# Mutating a minibinder against a Sphingomonas lyase family enzyme

The target is a catechol 2,3-dioxygenase-like lactoylglutathione lyase family enzyme from Sphingomonas.

Target sequence: MRALLLAALAVATPTLAQDRPAPVAARGDHVAISVTDLDRSAEFYKRVFGFPELKAPVKNRRWLDLGGGFAMHIIPDRTAPVGVDRGNHIAFAVANFDGFVAMLVREGIPFTDFEDKPSTIQRLRTDGVRQVYIHDPDGHRIEVNDAAPNR

Starting binder sequence: MKSKEEIKKLNLEELIKYMEEVLAEVEKAARETGDKELEEAVKHLEQAIQVVKNNGPQDPEFAEELREVFIAYSELVYEYMEELRREAAQ

Folding the sequences together gives this model.
Amino acid sequence: MRALLLAALAVATPTLAQDRPAPVAARGDHVAISVTDLDRSAEFYKRVFGFPELKAPVKNRRWLDLGGGFAMHIIPDRTAPVGVDRGNHIAFAVANFDGFVAMLVREGIPFTDFEDKPSTIQRLRTDGVRQVYIHDPDGHRIEVNDAAPNR
Amino acid sequence: MKSKEEIKKLNLEELIKYMEEVLAEVEKAARETGDKELEEAVKHLEQAIQVVKNNGPQDPEFAEELREVFIAYSELVYEYMEELRREAAQ
């Protein structure tokens, strides 16, 4: 029967022996933020960005889908202040940047450039990507930009 | 108060001037009434004006998005001010 011969050939192919496996291949899995009020923070990110909610496998947590198998884990009972270093921020790219900033204005949500200049879109990147910075309810700094997918 | 059609025809400089006129009107009403919703509307309008000033000259399509936001918001604020006037006349 030809089926046994074909299975033996597939098992014996040298392709597996010749492939160099990638070094330990990591992928982004999640970012975690610590917040003072779990539901207030989760509702902020869902309202502002539209992130779907994931079923958290632990109690007293809310997890959001950031796309591409990457999540935000929101952890309650923050006791320390959020740091003020401008370089410490998470970034989200949005497909409709003009509409997003218009929503910030409509909702009265403050935004700045990187240097905290109010109501200012940053236009300094040589690849033409525009950026704004907002803060979540605890003061976590968030960049929003119009970078194309798969950069 | 300009109509939606009149506001749509303003150039950027004229739009900013009109937004400032609306702000001044709402500021006056907020002072006269002490109304907290009008005080919040003042802050909101100040932000909107600053966003148009800072970003509009560089991006006319974005400025059009902000014009539409302003039209909708100003209609709500004027309707609310009229409500307050009506209540004060009772």

Every structure and binding outcome here is a prediction from a modelled interface, not a measurement.

## Design 1: H44Q

Problem: In the starting binder, H44 on helix 3 rests against target G108. Is binding lost with H44Q?

Solution: Yes, predicted binding declines. The model cannot place this variant on the target with confidence, so there are no reliable contacts to explain the drop. The starting sequence remains the working design.

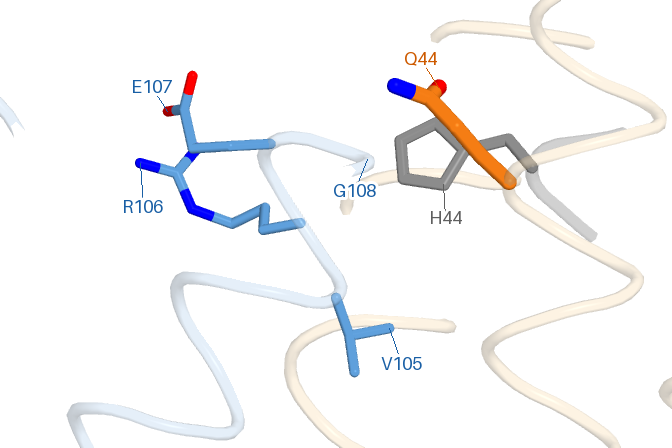
H44Q, with the old side chain in gray, the new one in orange, and target V105, R106, E107 and G108 in blue. These views use one predicted model apiece and draw its polar contacts as dashes; the text goes by what most predictions agree on, which may be fewer bonds.

## Design 2: Q47F

Problem: Binder Q47, on helix 3, touches target G108 and hydrogen-bonds to the backbone of I109. Is Q47F harmful or helpful?

Solution: Very helpful, according to the prediction. F47 gives up the hydrogen bond but lies across target V105, G108, I109, P110 and F111. This patch is largely nonpolar, and covering it with an aromatic ring probably repays the lost bond with plenty to spare. Q47F enters the working design.

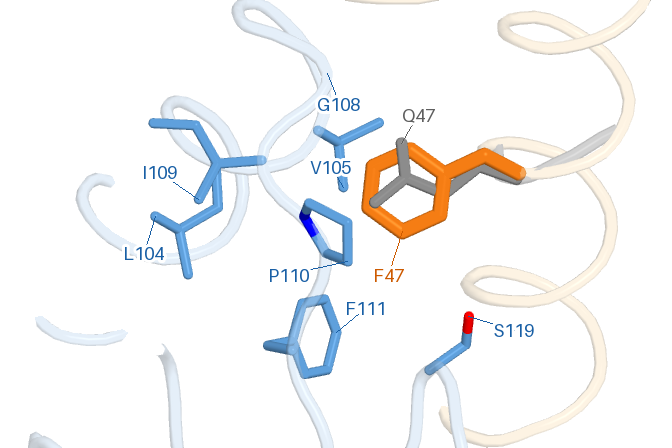
Q47F beside target V105, G108, I109, P110 and F111.

## Design 3: Q58W

Problem: At the end of helix 3, binder Q58 lies against target R123. With Q58W, is binding to the target tightened or loosened?

Solution: Greatly loosened, by the look of the model. W58 finds no stable partner, and binder N54 loses its hydrogen bond to target T120. New contacts elsewhere, with target A102, L104 and T120, do not compensate. The rigid indole may fit poorly where a flexible side chain can follow the arginine. Q58 stays.

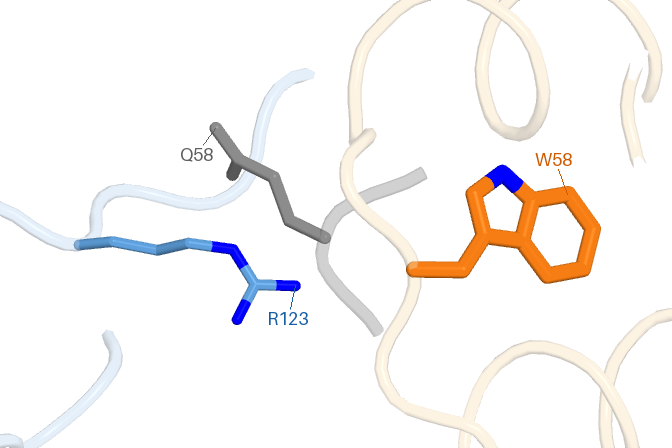
Q58W with target R123.

## Design 4: A48Q

Problem: Binder A48, on helix 3, only grazes target V105. Does A48Q impair binding to the target?

Solution: No, it improves predicted binding. Q48 settles against V105, although binder H44 loses its contact with target G108 and a hydrogen bond to the backbone of R106. Glutamine's methylene groups plausibly reach nonpolar surface that alanine is too short to cover. A48Q joins Q47F in the working design.

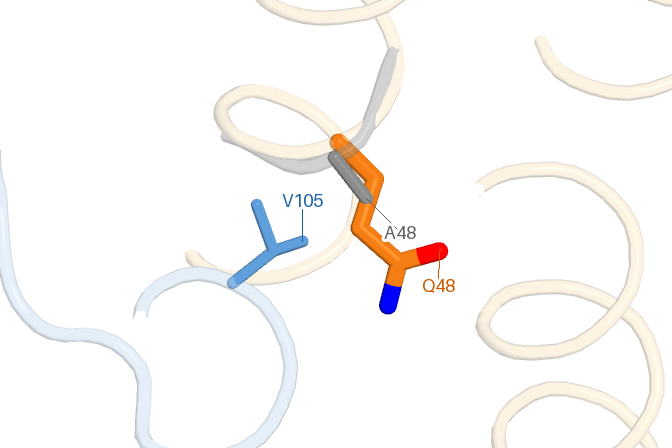
A48Q next to target V105.

## Design 5: E61G

Problem: Binder E61, on helix 4, sits near another negative charge, target D98. Is binding lost with E61G?

Solution: No, predicted binding is preserved. G61 has almost no contact with D98. Either the repulsion matters little, or its relief is offset by glycine's tendency to destabilize a helix. The working design keeps E61.

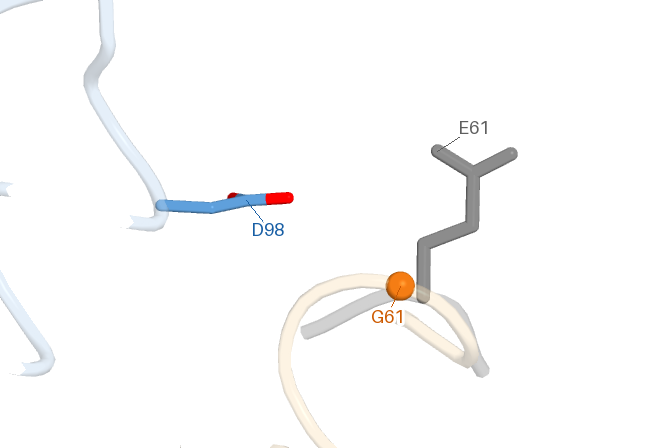
E61G and target D98.

## Design 6: N55L

Problem: Binder N55, on helix 3, hydrogen-bonds to the target backbone at S119 and I121 and also leans on I121. Is N55L harmful or helpful?

Solution: Very harmful, the model suggests. L55 touches target F111 and I121, but its side chain cannot form hydrogen bonds. Binder V51, N54 and Q58 also lose their links to target S119, T120 and R123, respectively, while binder H44 and F62 gain contacts. The asparagine's amide seems to hold this stretch of helix against the target loop, and N55 is retained.

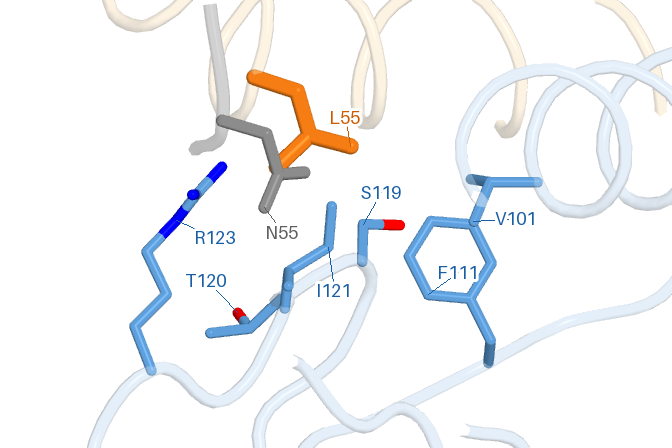
N55L among target F111, S119, T120, I121 and R123.

## Design 7: Q50A

Problem: Binder Q50, on helix 3, contacts target P118 and S119 and hydrogen-bonds to the serine. With Q50A, is binding tightened or loosened?

Solution: Seemingly neither, as the prediction hardly moves. A50 only brushes S119, so the glutamine's contacts appear dispensable. A hydrogen bond can add little when water serves both partners about as well. The mutation is not carried forward.

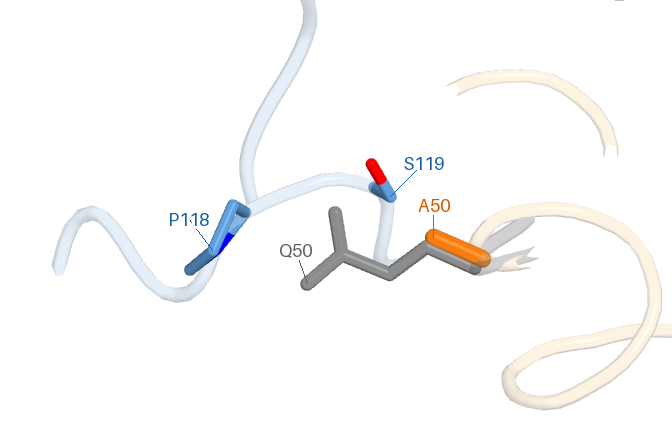
Q50A near target P118 and S119.

## Design 8: F47L

Problem: Binder F47 covers target V105 and the loop from G108 to F111. Does F47L impair binding?

Solution: Yes, predicted binding is severely impaired. L47 reaches only G108, and new contacts between binder H44 and target R106 do not make up the difference. Leucine is hydrophobic too, which suggests that the patch needs the ring's reach and flat face. F47 stays.

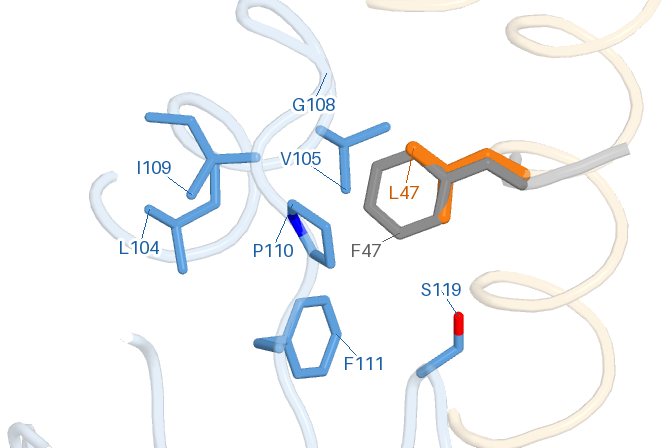
F47L with target V105 and the loop from G108 to F111.

## Design 9: F47I

Problem: The ring of binder F47 spans the same target patch, including P110 and F111. Is binding lost with F47I?

Solution: Yes, binding is predicted to decline. I47 leaves the patch and just skims target S119, while binder H44 gains a hydrogen bond to the backbone of target R106. Isoleucine, shorter and branched near the backbone, probably cannot extend across this surface. The working design is unchanged.

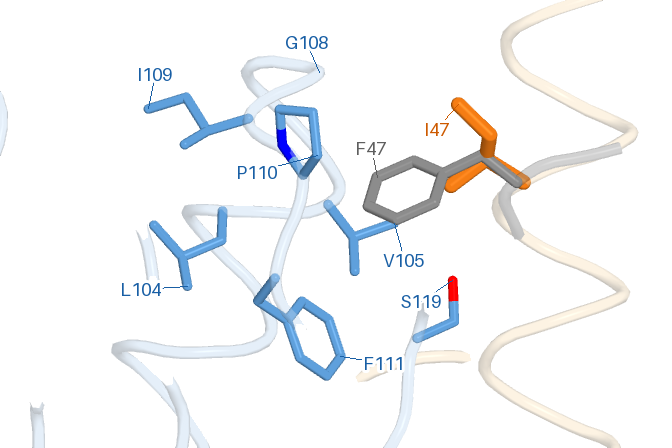
F47I with target V105, G108, P110, F111 and S119.

## Design 10: N55F

Problem: The amide of binder N55 bonds to the target backbone at S119 and I121. Is N55F harmful or helpful?

Solution: Harmful, and by a wide margin in the model. F55 touches target F111, S119, T120 and I121 but makes no hydrogen bonds. Binder N54 also loses its bonds to target P118 and T120, and binder V51 parts from S119. Broader packing appears to be a poor substitute for pairing with the loop's polar backbone. N55 remains.

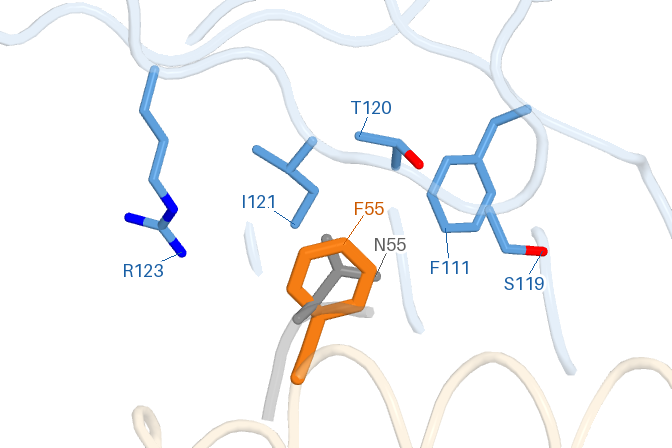
N55F alongside target F111, S119, T120 and I121.

## Design 11: Q58R

Problem: In the working design, binder Q58 lies along target R123 and hydrogen-bonds to it. With Q58R, is binding tightened or loosened?

Solution: Neither, by the look of the prediction. R58 loses the hydrogen bond and brings like charges together, yet still rests against R123. Since tryptophan loses that contact and fares far worse, a flexible fit may count for more than charge here. Q58 is kept.

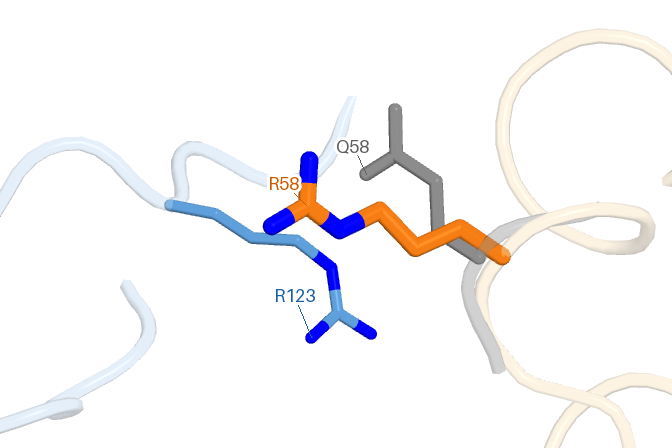
Q58R beside target R123.

## Design 12: H44R

Problem: Binder H44 now hydrogen-bonds to the backbone of target V105. Does H44R impair binding?

Solution: No; predicted binding is left intact. R44 bonds to the backbone of target R106 instead and touches G108. This looks like an even trade at the end of the target helix, though it does not explain glutamine's poorer result in the starting binder. H44 stays.

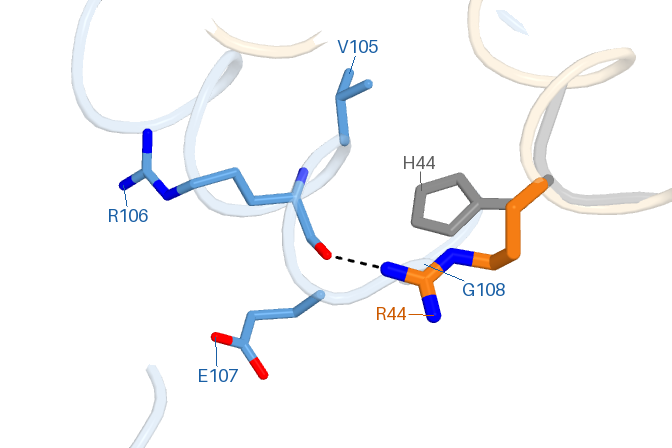
H44R near target V105, R106, E107 and G108.

## Design 13: F62L

Problem: Binder F62, on helix 4, presses against target D98, V101 and I121. Is binding lost with F62L?

Solution: No, the model shows a gain. L62 keeps D98 and V101 and lets go of I121, while binder L66 picks up target A102. The smaller side chain may let helix 4 sit more comfortably against the target helix. F62L joins Q47F and A48Q in the working design.

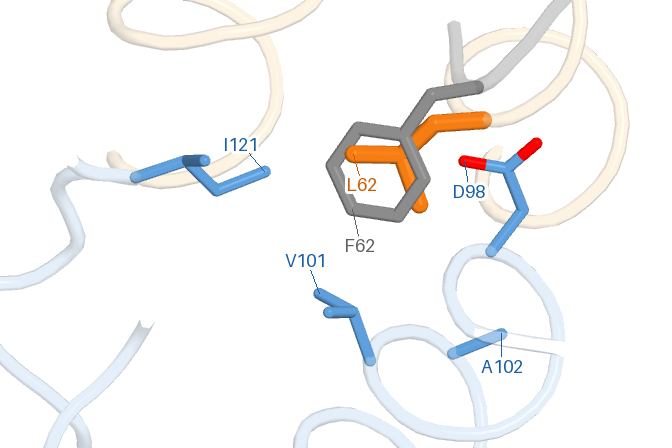
F62L with target D98, V101, A102 and I121.

## Design 14: F47L with L62 in place

Problem: With leucine at binder position 62, F47 still covers target V105 and G108 through F111. Is F47L harmful or helpful in this setting?

Solution: Harmful, apparently, as predicted binding falls. L47 again touches only G108. Binder E65 loses contact with target D98, and binder H44 gains a bond to the backbone of target R106. The penalty is smaller than before, but the uncovered patch remains the likely cause. F47 is retained.

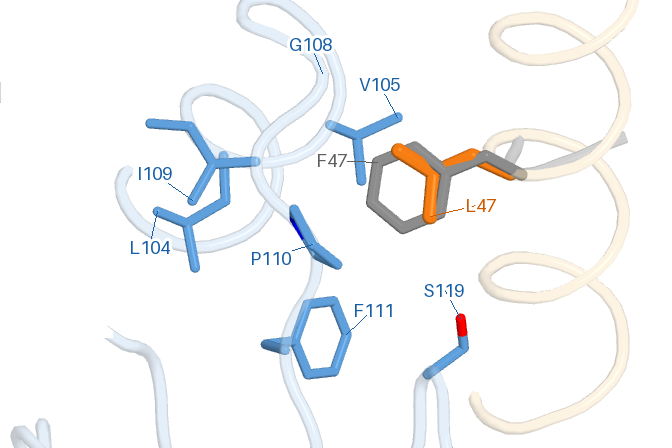
F47L among target V105, G108, I109, P110 and F111.

## Design 15: N55Y

Problem: Binder N55 still bridges the backbone of target S119 and I121. With N55Y, is binding tightened or loosened?

Solution: Sharply loosened, in the prediction. Y55 contacts target T120 and I121 and even bonds to the I121 backbone, but the S119 bond is gone. As with phenylalanine, binder V51 and N54 lose contacts with the loop. Hydrogen bonding alone seems insufficient: the side chain probably must also be compact enough to leave its neighbours in place. N55 stays.

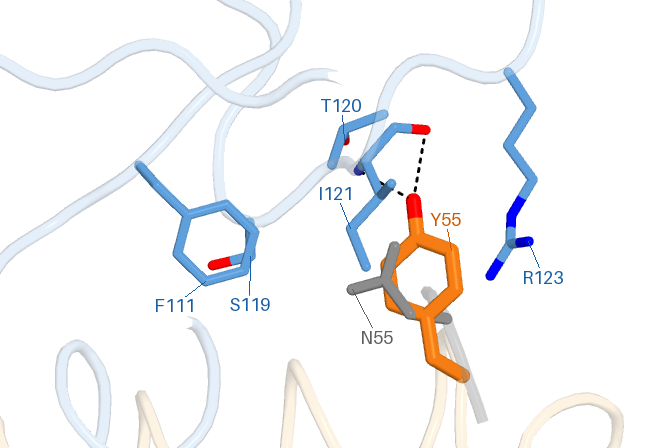
N55Y next to target S119, T120 and I121.

## Design 16: N54Y

Problem: Binder N54, on helix 3, hydrogen-bonds to target T120 and to the backbone of P118 and S119. Does N54Y impair binding?

Solution: No; computed binding is about the same. Y54 gives up those bonds and rests on S119. Its packing may compensate, or the bonds may be worth little while binder N55 holds the loop. The working design keeps N54.

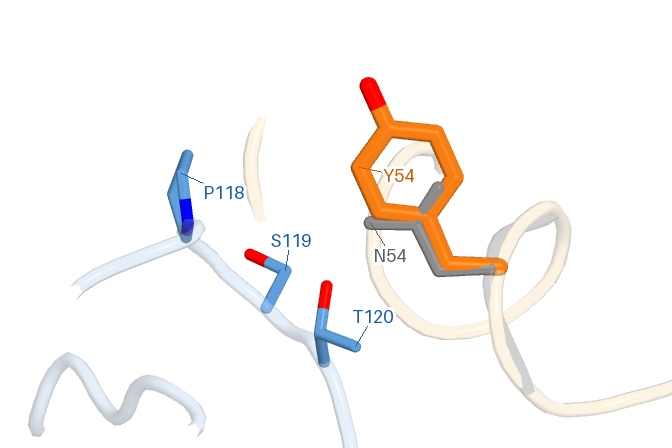
N54Y with target P118, S119 and T120.

## Design 17: V69Y

Problem: Binder V69, on helix 4, contacts target R106. Is binding lost with V69Y?

Solution: No, it is predicted to be preserved. Y69 also lies against R106. Binder E61 and L62 gain contacts with target D98 and A102, respectively, while binder H44 and Q48 lose target V105 and binder E65 loses D98. These shifts plausibly cancel, and V69 remains.

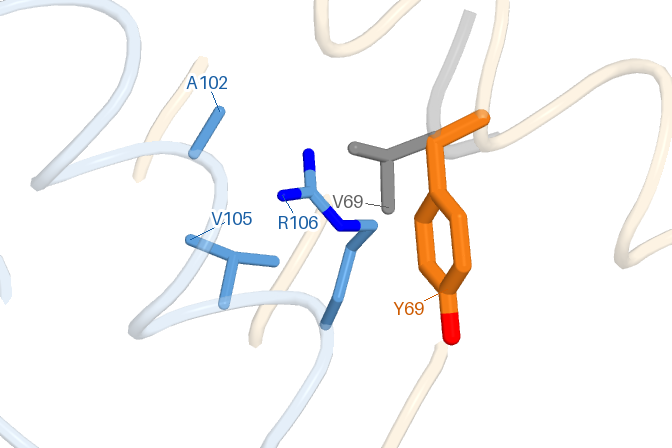
V69Y beside target A102, V105 and R106.

## The binder with Q47F, A48Q and F62L

Design 13 ranks highest in the series. Its interface is modelled with confidence, and it is predicted to bind far better than the starting binder.

Final sequence: MKSKEEIKKLNLEELIKYMEEVLAEVEKAARETGDKELEEAVKHLEFQIQVVKNNGPQDPELAEELREVFIAYSELVYEYMEELRREAAQ

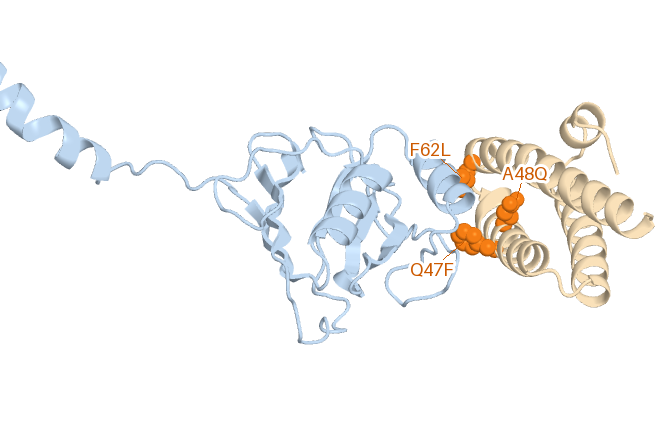
The whole final complex, with the target in pale blue, the binder in pale orange, and the side chains that differ from the start as orange spheres.

## What this target wants from a binder

The predictions favor two different anchors on binder helix 3. Position 47 calls for phenylalanine, whose ring covers target V105 and the loop from G108 to F111; glutamine, leucine and isoleucine all fall short. Position 55 calls for asparagine, whose compact amide pairs with the target backbone at S119 and I121; leucine, phenylalanine and tyrosine each carry a large predicted penalty.

Around these anchors, the models prefer glutamine over alanine at binder position 48, reaching target V105, and leucine over phenylalanine at 62, facing target D98 and V101. Binder position 58 accepts a flexible glutamine or arginine against target R123, and position 44 accepts histidine or arginine. Q50A, N54Y, E61G and V69Y each make little predicted difference, so a contact need not be an important one.

The changes to avoid, on these predictions, are trading the binder's ring at 47 for an aliphatic side chain, putting a hydrophobic or bulky residue at 55, and placing tryptophan at 58. Glutamine at 44 is also disfavored, at least in the starting binder.